The target is the heavy metal-binding domain-containing protein from Limosilactobacillus.

Target sequence: MEAVDEITLTTTEKIPENDYRIIGLVFGTATGEEKASAHEQAIKVLRDKAKRVGADVVVAMRFESTSSIVTAYGTAVKIVK

Starting antibody Fv, with heavy (HC) and light (LC) chains each numbered sequentially: VH: QVQLQESGPGLVKPSETLSLTCTVSGFSVSKYMLHWVRQAPGKGLEWLGVINTKGLASYNTPFTSRLTISVDTSKNQFSLKLSSVTAADTAVYYCARDRVRAFDHWGQGTLVTVSS VL: EIVLTQSPDFQSVTPKEKVTITCRASQSVGLNLHWYQQKPDQSPKLLIKHISTLESGIPSRFSGSGSGTDFTLTINSLEAEDAATYYCQQSDDLPFTFGQGTKLEIK

Folding the sequences together gives this model.
């Protein structure tokens, strides 16, 4: 089993027992005829974007789609101790 | 029908705060990301910032110290406040709705002039 | 910040001709490249979203293409009402940015 340092995604605005500062919005967009695969790919792009900006967590994550486009978006944040 | 309408004073004195409201109908401000964009006379479009469906805002870099975007879900409105204005802030201000990262509906725009 | 550079800045064109406007991004914007039309004294109107998808109600003479950093808006048979300024816009990374605009006039 390989340890993976993946950024946590949550649909809520709060992180239990932690304060955070907002870095900004991050997005991941993908296409595909099978929406489940497009959702997974959009999340992968979003995580990569969040990692590049130094985020610890993405909060308030949501999906939005048309018939052929899926976008994931959320707020990249940095945990403050 | 989806509509957005900007309102606020058309004239603002230098060093004061520009304050605008976007009133929306045909959708809830809580369901879409919403943007402010401006256009100086004879110039191109400049993105100012966005507010997400949970009320968290992000701003274009030059405006991070002067710009506040907020939402009032009970009035189905979102707002812009830009402090310490100068003549360089004279522009037509637009609100716009984000749908799948494209701005599919825009308000008609309101001219704000910064002058003594 | 992603810079979008349009070409040309201005073009005077004859009706019925094909018009091509380009937009070059300073880095890849994936699918998040959109085109807007702005007629004098009007707000911008979404023409094409996600490179090539025509917005509902937009005439089929408009089309978009491209990938990565190089994108094109095409008007296959120019109509008089197409006289306007055209903007590309990226929504891949904050801050969102617009190209400087391309003004089309009718000869």
């Amino acid at each position: 089993m390989e340890a993976v340092d993946e950024i946590t995604l949550t649909t809520t605005e709060k992180i239990p027992e932690n304060d955070y500062r907002i870095i900004g919005l991050v997005f991941g967009t993908a296409t595909g005829e099978e929406k489940a695969s497009a959702h997974e790919q959009a999340i992968k792009v979003l995580r990569d974007k969040a990692k590049r900006v130094g985020a610890d967590v993405v909060v308030a994550m949501r999906f939005e789609s048309t018939s052929s486009i899926v976008t994931a978006y959320g707020t990249a944040v940095k945990i403050v101790k | 029908q989806v509509q957005l309408q900007e309102s606020g004073p058309g004239l603002v004195k230098p060093s004061e705060t520009l304050s605008l409201t976007c009133t929306v109908s045909g959708f809830s401000v809580s369901k879409y990301m919403l943007h402010w964009v401006r256009q100086a006379p004879g110039k191109g479009l400049e993105w100012l910032g966005v507010i997400n469906t949970k009320g968290l805002a992000s701003y274009n870099t030059p405006f991070t110290s002067r710009l506040t975007i907020s939402v009032d879900t009970s009035k189905n409105q979102f707002s812009l406040k830009l402090s310490s204005v100068t003549a360089a802030d004279t522009a037509v201000y637009y609100c716009a709705r984000d749908r799948v990262r494209a701005f599919d509906h825009w308000g008609q725009g309101t001219l704000v002039t910064v002058s003594s | 910040e992603i810079v979008l550079t349009q070409s040309p800045d201005f073009q005077s064109v004859t009706p019925k001709e094909k018009v091509t406007i380009t937009c070059r991004a300073s880095q890849s914007v994936g699918l998040n490249l959109h085109w807007y039309q702005q007629k004098p004294d009007q707000s911008p109107k979404l023409l094409i979203k996600h490179i090539s998808t025509l917005e509902s109600g937009i005439p089929s003479r408009f089309s978009g293409s491209g990938s990565g950093t190089d994108f094109t808006l095409t008007i296959n048979s120019l109509e008089a009402e197409d006289a306007a300024t055209y903007y590309c816009q990226q929504s891949d990374d904050l801050p969102f940015t617009f190209g400087q605009g391309t003004k089309l006039e009718i000869k």

All structures and outcomes described here were computed, not measured.

The first step, HC K31D in CDR-H1, left predicted affinity about the same. The lysine had no steady contact with the target, and the aspartate only grazed target R62. Although the new charge complemented the arginine, no salt bridge formed, and the starting design remained the parent sequence.

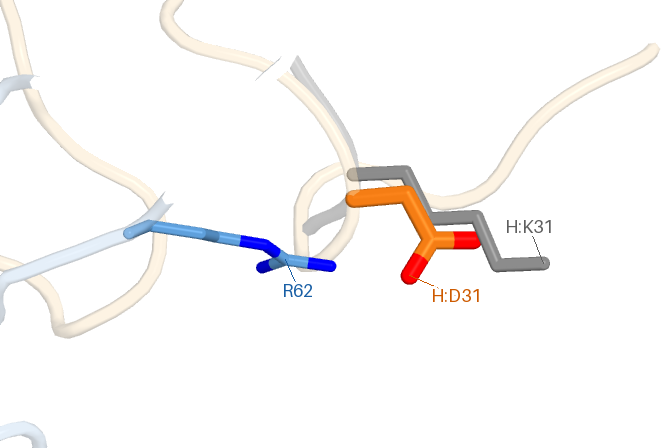
HC K31D near target R62, with the old side chain in gray, the new one in orange and the target's residues in blue. Only one of the repeated predictions is pictured each time, with dashes for its possible hydrogen bonds; the description keeps to bonds found in a majority of the models.

With HC M33L, also in CDR-H1, the modelled interface improved greatly. Methionine had rested against target F27 and Y73, whereas leucine lay against L25 and Y73. Elsewhere, HC T53 met target R62, LC L31 reached target I69, and HC K54 no longer sat near the like charge of R62, although HC V100 lost target I69 and T71. The branched, less flexible leucine may have fitted this hydrophobic strand surface better. The edit entered the parent sequence.

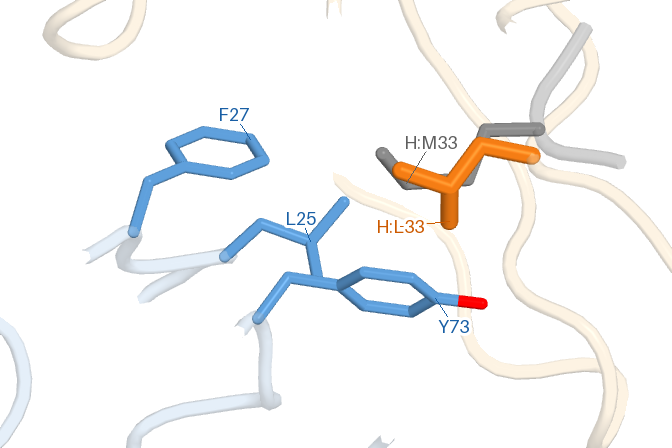
HC M33L with target L25, F27 and Y73.

The pair HC L33F/S58W, in CDR-H1 and CDR-H2, gave a far poorer predicted binder. Phenylalanine added target F27 to the leucine's contacts, while tryptophan lay against target G24 and L25 and gave up the serine's hydrogen bond to the L25 backbone. HC V50, N52 and T53 lost their contacts with target L25, T75 and R62, respectively. The added bulk may have displaced CDR-H2, but neither edit could be blamed individually. Both were dropped.

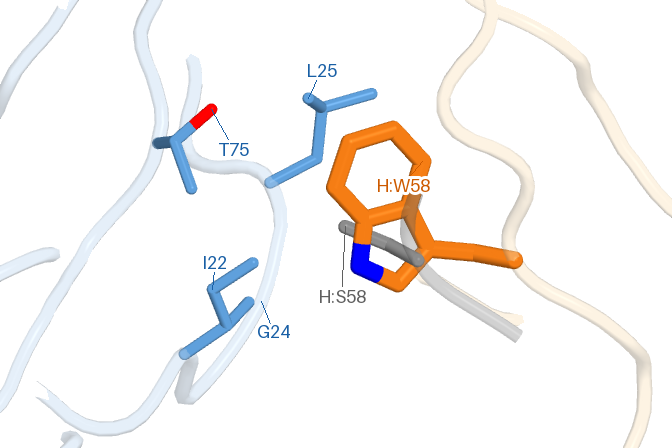
HC S58W with target I22, G24, L25 and T75.

Combining HC Y32H in CDR-H1 with LC D92N in CDR-L3 was computed to be neutral. Histidine, like tyrosine, only brushed target E64. The asparagine kept the backbone hydrogen bond to target K49 and replaced the salt bridge with another hydrogen bond, suggesting that a neutral polar partner could serve this lysine. The parent sequence was unchanged.

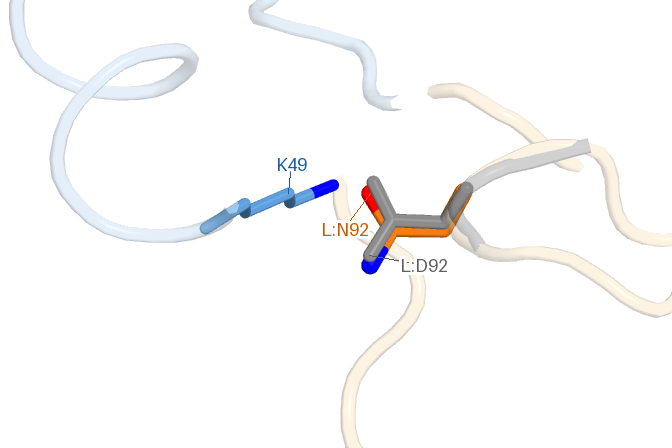
LC D92N beside target K49.

Predicted affinity was lower with LC D92G. The backbone still hydrogen-bonded to K49, on a target helix, but glycine offered nothing in place of the salt bridge. Set beside the asparagine variant, this suggested that a polar side-chain interaction mattered, though glycine may also have loosened the loop. Aspartate was retained.

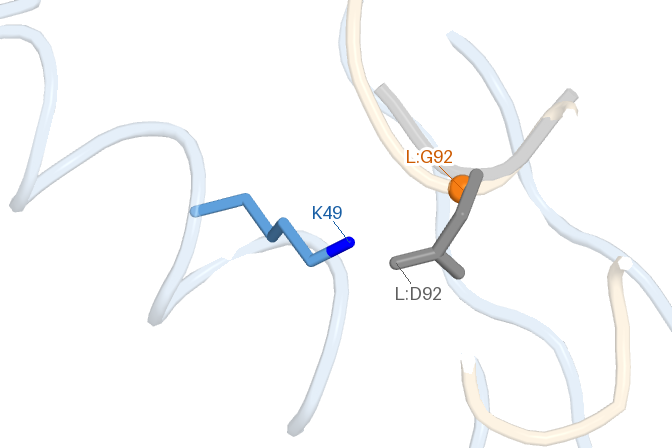
LC D92G beside target K49.

In CDR-H3, HC R99D made little difference to predicted affinity. The arginine had been only marginally in contact with target E64, so there was little attraction to lose. Aspartate placed a like charge near that glutamate, while HC V100 gained contact with target T71. Any repulsion was apparently small or offset, and the edit was not kept.

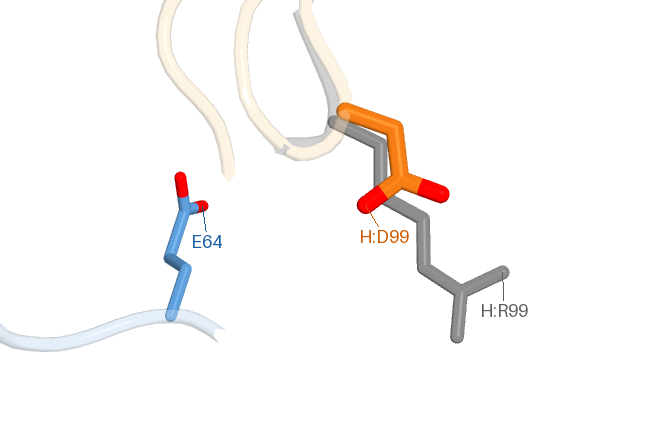
HC R99D near target E64.

The next step, HC T53D in CDR-H2, produced a comparable predicted binder. Threonine's packing against target R62 became a salt bridge, and the backbone of HC S30 gained a hydrogen bond to the same arginine. However, HC N52 lost its hydrogen bond to target T75. The gains and the loss may have cancelled, and threonine stayed.

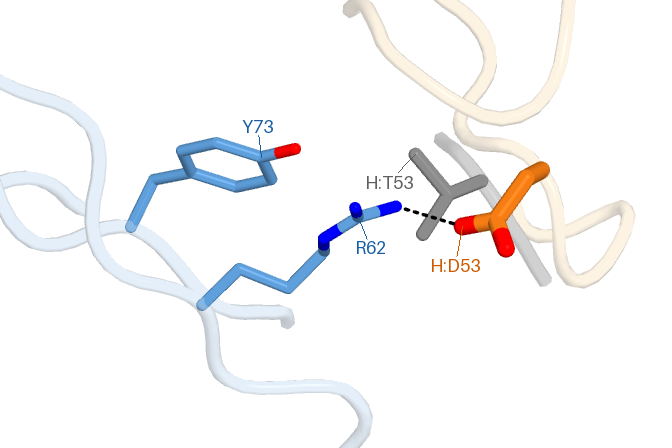
HC T53D with target R62 and Y73.

HC S58Q was about as likely to bind as the parent sequence, by the model. Glutamine preserved the hydrogen bond to the backbone of target L25 and also leaned on G24. The surrounding changes were mixed: among them, HC L33 gained target F27 and HC T53 hydrogen-bonded to target R62, while HC V50 lost target L25 and HC N52 lost target T75. The longer polar side chain was tolerated but not adopted.

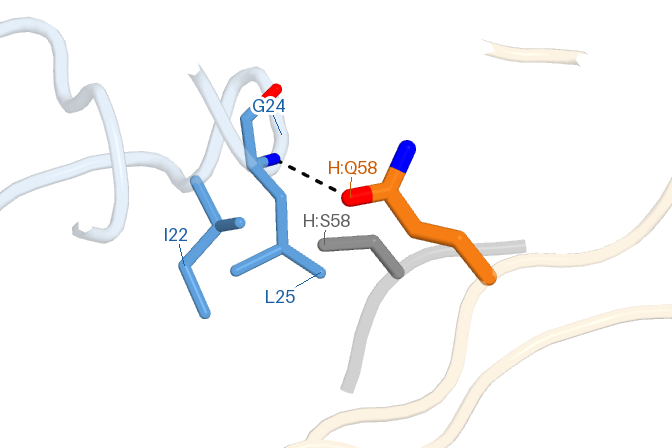
HC S58Q with target I22, G24 and L25.

On introducing HC V100T in CDR-H3, the modelled interface deteriorated. The backbone hydrogen bond to target E64 survived, but packing shifted from target T66 to E64, S65 and T71. LC L31 lost target I69, while HC T53 gained a hydrogen bond to target R62. Threonine resembles valine in shape, so the cost may have come from partly burying a hydroxyl that found no hydrogen-bond partner on the target. Valine was kept.

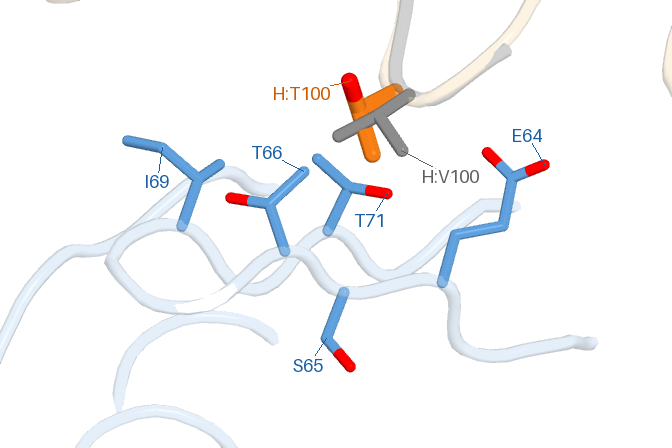
HC V100T with target E64, S65, T66, I69 and T71.

HC N52D, in CDR-H2, was computed to be favorable. Both residues hydrogen-bonded to T75 on a target strand, and nothing else changed, so the contacts alone did not explain the gain. One possibility is that the carboxylate accepted a stronger hydrogen bond from the threonine hydroxyl. The edit joined HC M33L in the parent sequence.

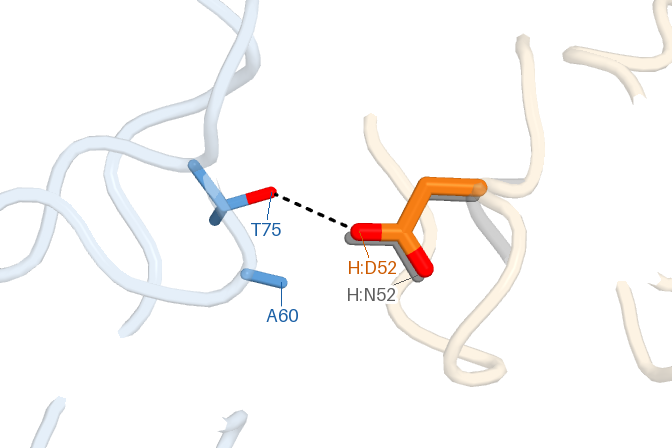
HC N52D with target A60 and T75.

Predicted affinity held steady with HC S30D in CDR-H1. Serine and aspartate each lay at the very edge of contact with target R62, and the added charge formed no salt bridge. The edit was set aside.

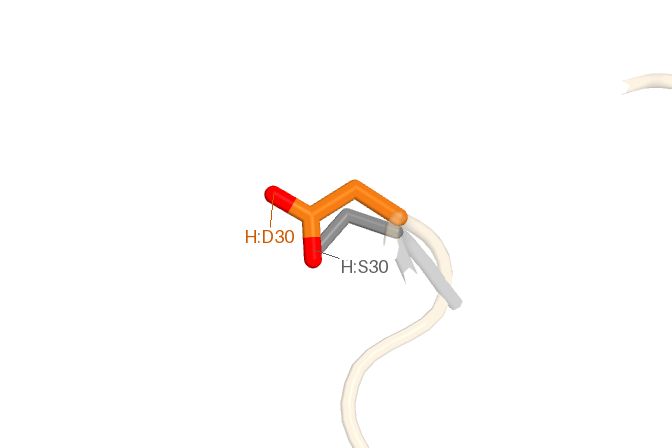
HC S30D, with no target residue close enough to be drawn.

Together, HC K31D/R101Q gave a better predicted binder. Where the lysine had only skimmed target R62, aspartate formed a salt bridge. In CDR-H3, glutamine surrendered the arginine's salt bridge to target E64, but kept the packing against F27 and the hydrogen bond to T71, adding packing against T71 and a hydrogen bond to T29. Target F27 also gained HC L33 as a partner while losing LC L94.

An amide plausibly suited the two target threonines, since it can both donate and accept hydrogen bonds. Yet HC R101Q was never tried alone, and HC K31D had been neutral only in an earlier background where it formed no bridge, so the credit belonged to the pair. Both edits passed into the parent sequence.

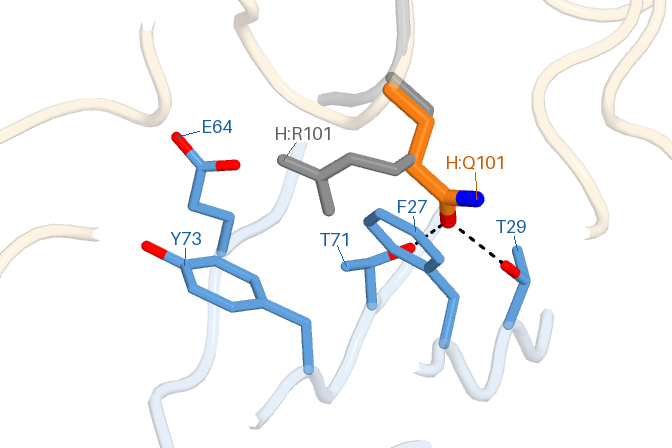
HC R101Q with target F27, T29, E64, T71 and Y73.

HC S58D made the design less likely to bind, by the model. The hydrogen bond to the backbone of target L25 persisted, but HC D31, L33 and D52 lost their links to target R62, L25 and T75, respectively. New packing by HC V100 and LC L31 evidently did not compensate. Since neutral glutamine had been tolerated here, a charge beside the hydrophobic patch may have been the difficulty. Serine remained.

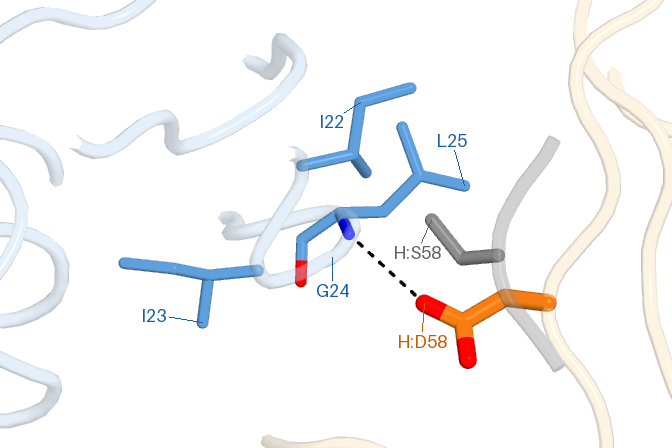
HC S58D with target I22, I23, G24 and L25.

Predicted affinity was much lower for HC L56R/Q101L. In CDR-H2, leucine had covered target I22 and T75; arginine kept I22, formed a salt bridge with E13 and hydrogen-bonded to Y20. At HC 101, leucine retained the packing against target F27 and T71 but could not hydrogen-bond to T29 or T71. HC D31 also lost its salt bridge, and HC L33 parted from target L25 and F27. These losses probably outweighed the new contacts, although the two edits could not be judged separately. Neither was kept.

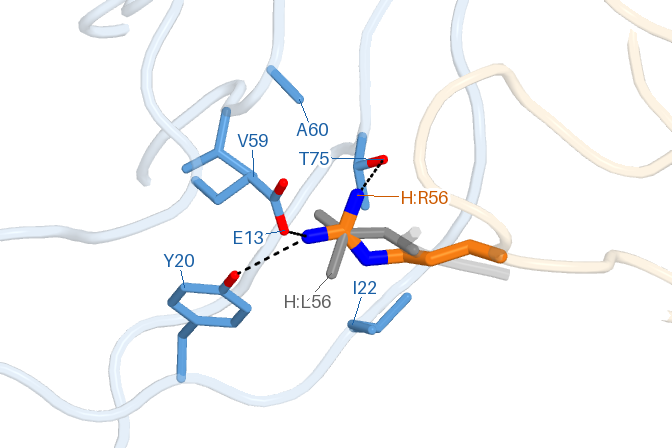
HC L56R with target E13, Y20, I22, V59, A60 and T75.

The step to LC D92Y was computed to be unfavorable. Tyrosine maintained the backbone hydrogen bond to target K49 but exchanged the salt bridge for packing. LC D93 stopped packing against that lysine, while LC L94 regained target F27. As with glycine, the result suggested that K49 was better served by a side-chain salt bridge or hydrogen bond. The parent sequence kept its aspartate.

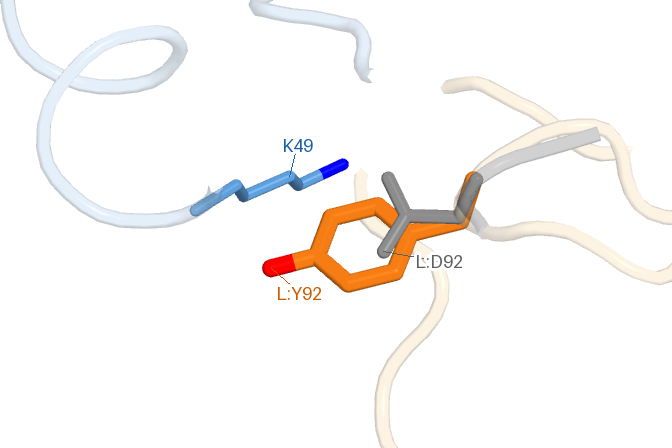
LC D92Y beside target K49.

With HC V100L, the modelled interface neither improved nor deteriorated. Leucine reproduced valine's backbone hydrogen bond to target E64 and its packing along E64, S65 and T66. Together with the threonine result, this suggested that the position tolerated extra size more readily than polarity. The edit was not carried forward.

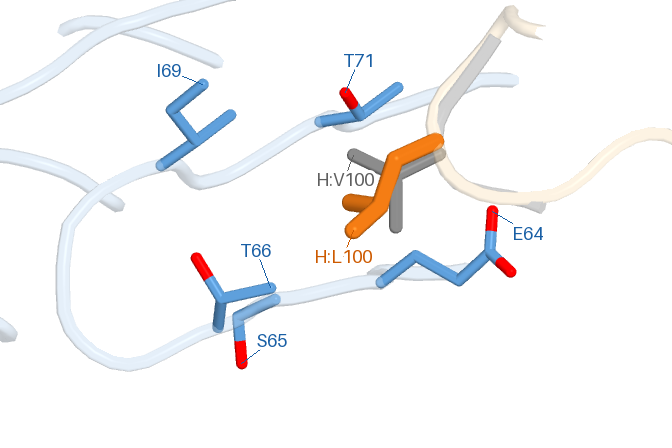
HC V100L with target E64, S65, T66, I69 and T71.

HC Y32R yielded a similar predicted binder. Arginine turned the tyrosine's glancing contact with target E64 into a salt bridge. Meanwhile, target R62 lost its bridge to neighboring HC D31 and gained a hydrogen bond from HC T53. One ion pair seemed to have been traded for another, and tyrosine stayed.

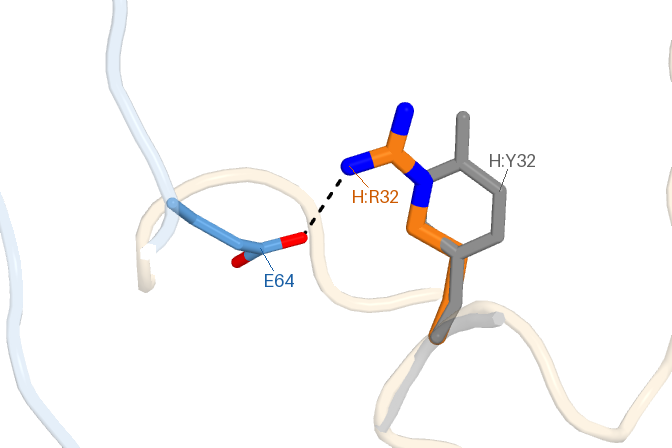
HC Y32R near target E64.

In CDR-L1, LC L31I left predicted affinity essentially unchanged. Leucine had rested on target T31, whereas isoleucine lay against T29 and I69. The two isomers apparently offered packing of similar worth, and the parent sequence was retained.

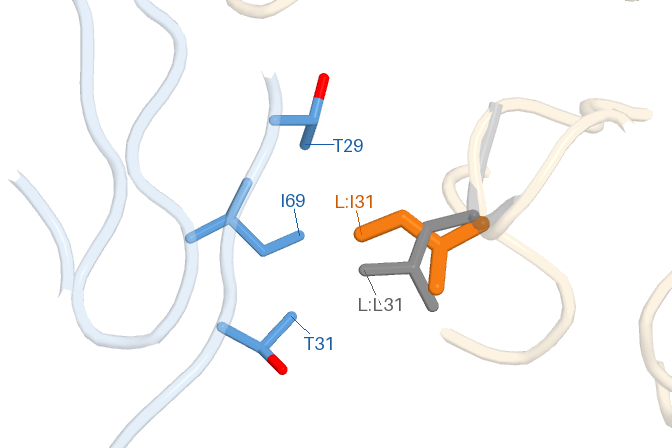
LC L31I with target T29, T31 and I69.

The best design of the series carried HC K31D/M33L/N52D/R101Q and an unchanged LC. It was a far better predicted binder than the starting design, and its interface was modelled with confidence.

Final sequence: VH: QVQLQESGPGLVKPSETLSLTCTVSGFSVSDYLLHWVRQAPGKGLEWLGVIDTKGLASYNTPFTSRLTISVDTSKNQFSLKLSSVTAADTAVYYCARDRVQAFDHWGQGTLVTVSS VL: EIVLTQSPDFQSVTPKEKVTITCRASQSVGLNLHWYQQKPDQSPKLLIKHISTLESGIPSRFSGSGSGTDFTLTINSLEAEDAATYYCQQSDDLPFTFGQGTKLEIK

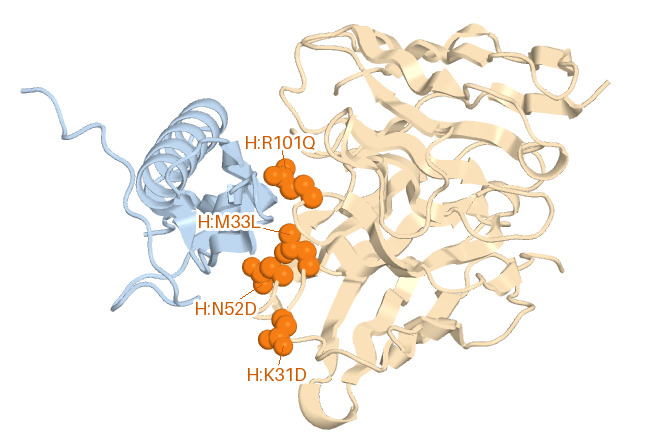
The whole final complex, with the target in pale blue, the binder in pale orange and the side chains that differ from the start as orange spheres.

Against this target, the predictions favored a hydrophobic center with well-placed polar contacts around it. Leucine at HC 33, the source of the largest single-edit gain, covered target L25, F27 and Y73, supported by HC V50, LC L94 and LC F96, while HC L56 covered target I22 and T75. Aspartate was preferred at HC 52, facing target T75. Aspartate at HC 31 and glutamine at HC 101 were favored as a pair, the first bridging to target R62 and the second hydrogen-bonding to target T29 and T71. HC 100 suited valine or leucine, HC 58 a neutral hydrogen-bonding residue, and LC 92 aspartate, or probably asparagine, opposite target K49.

The predictions disfavored threonine at HC 100, aspartate at HC 58, and glycine or tyrosine at LC 92. They weighed most heavily against the paired aromatics of HC L33F/S58W and against HC L56R/Q101L. New salt bridges from HC 32 or HC 53 came at the expense of existing polar contacts and brought no predicted gain, so an added interaction was best judged together with whatever it displaced.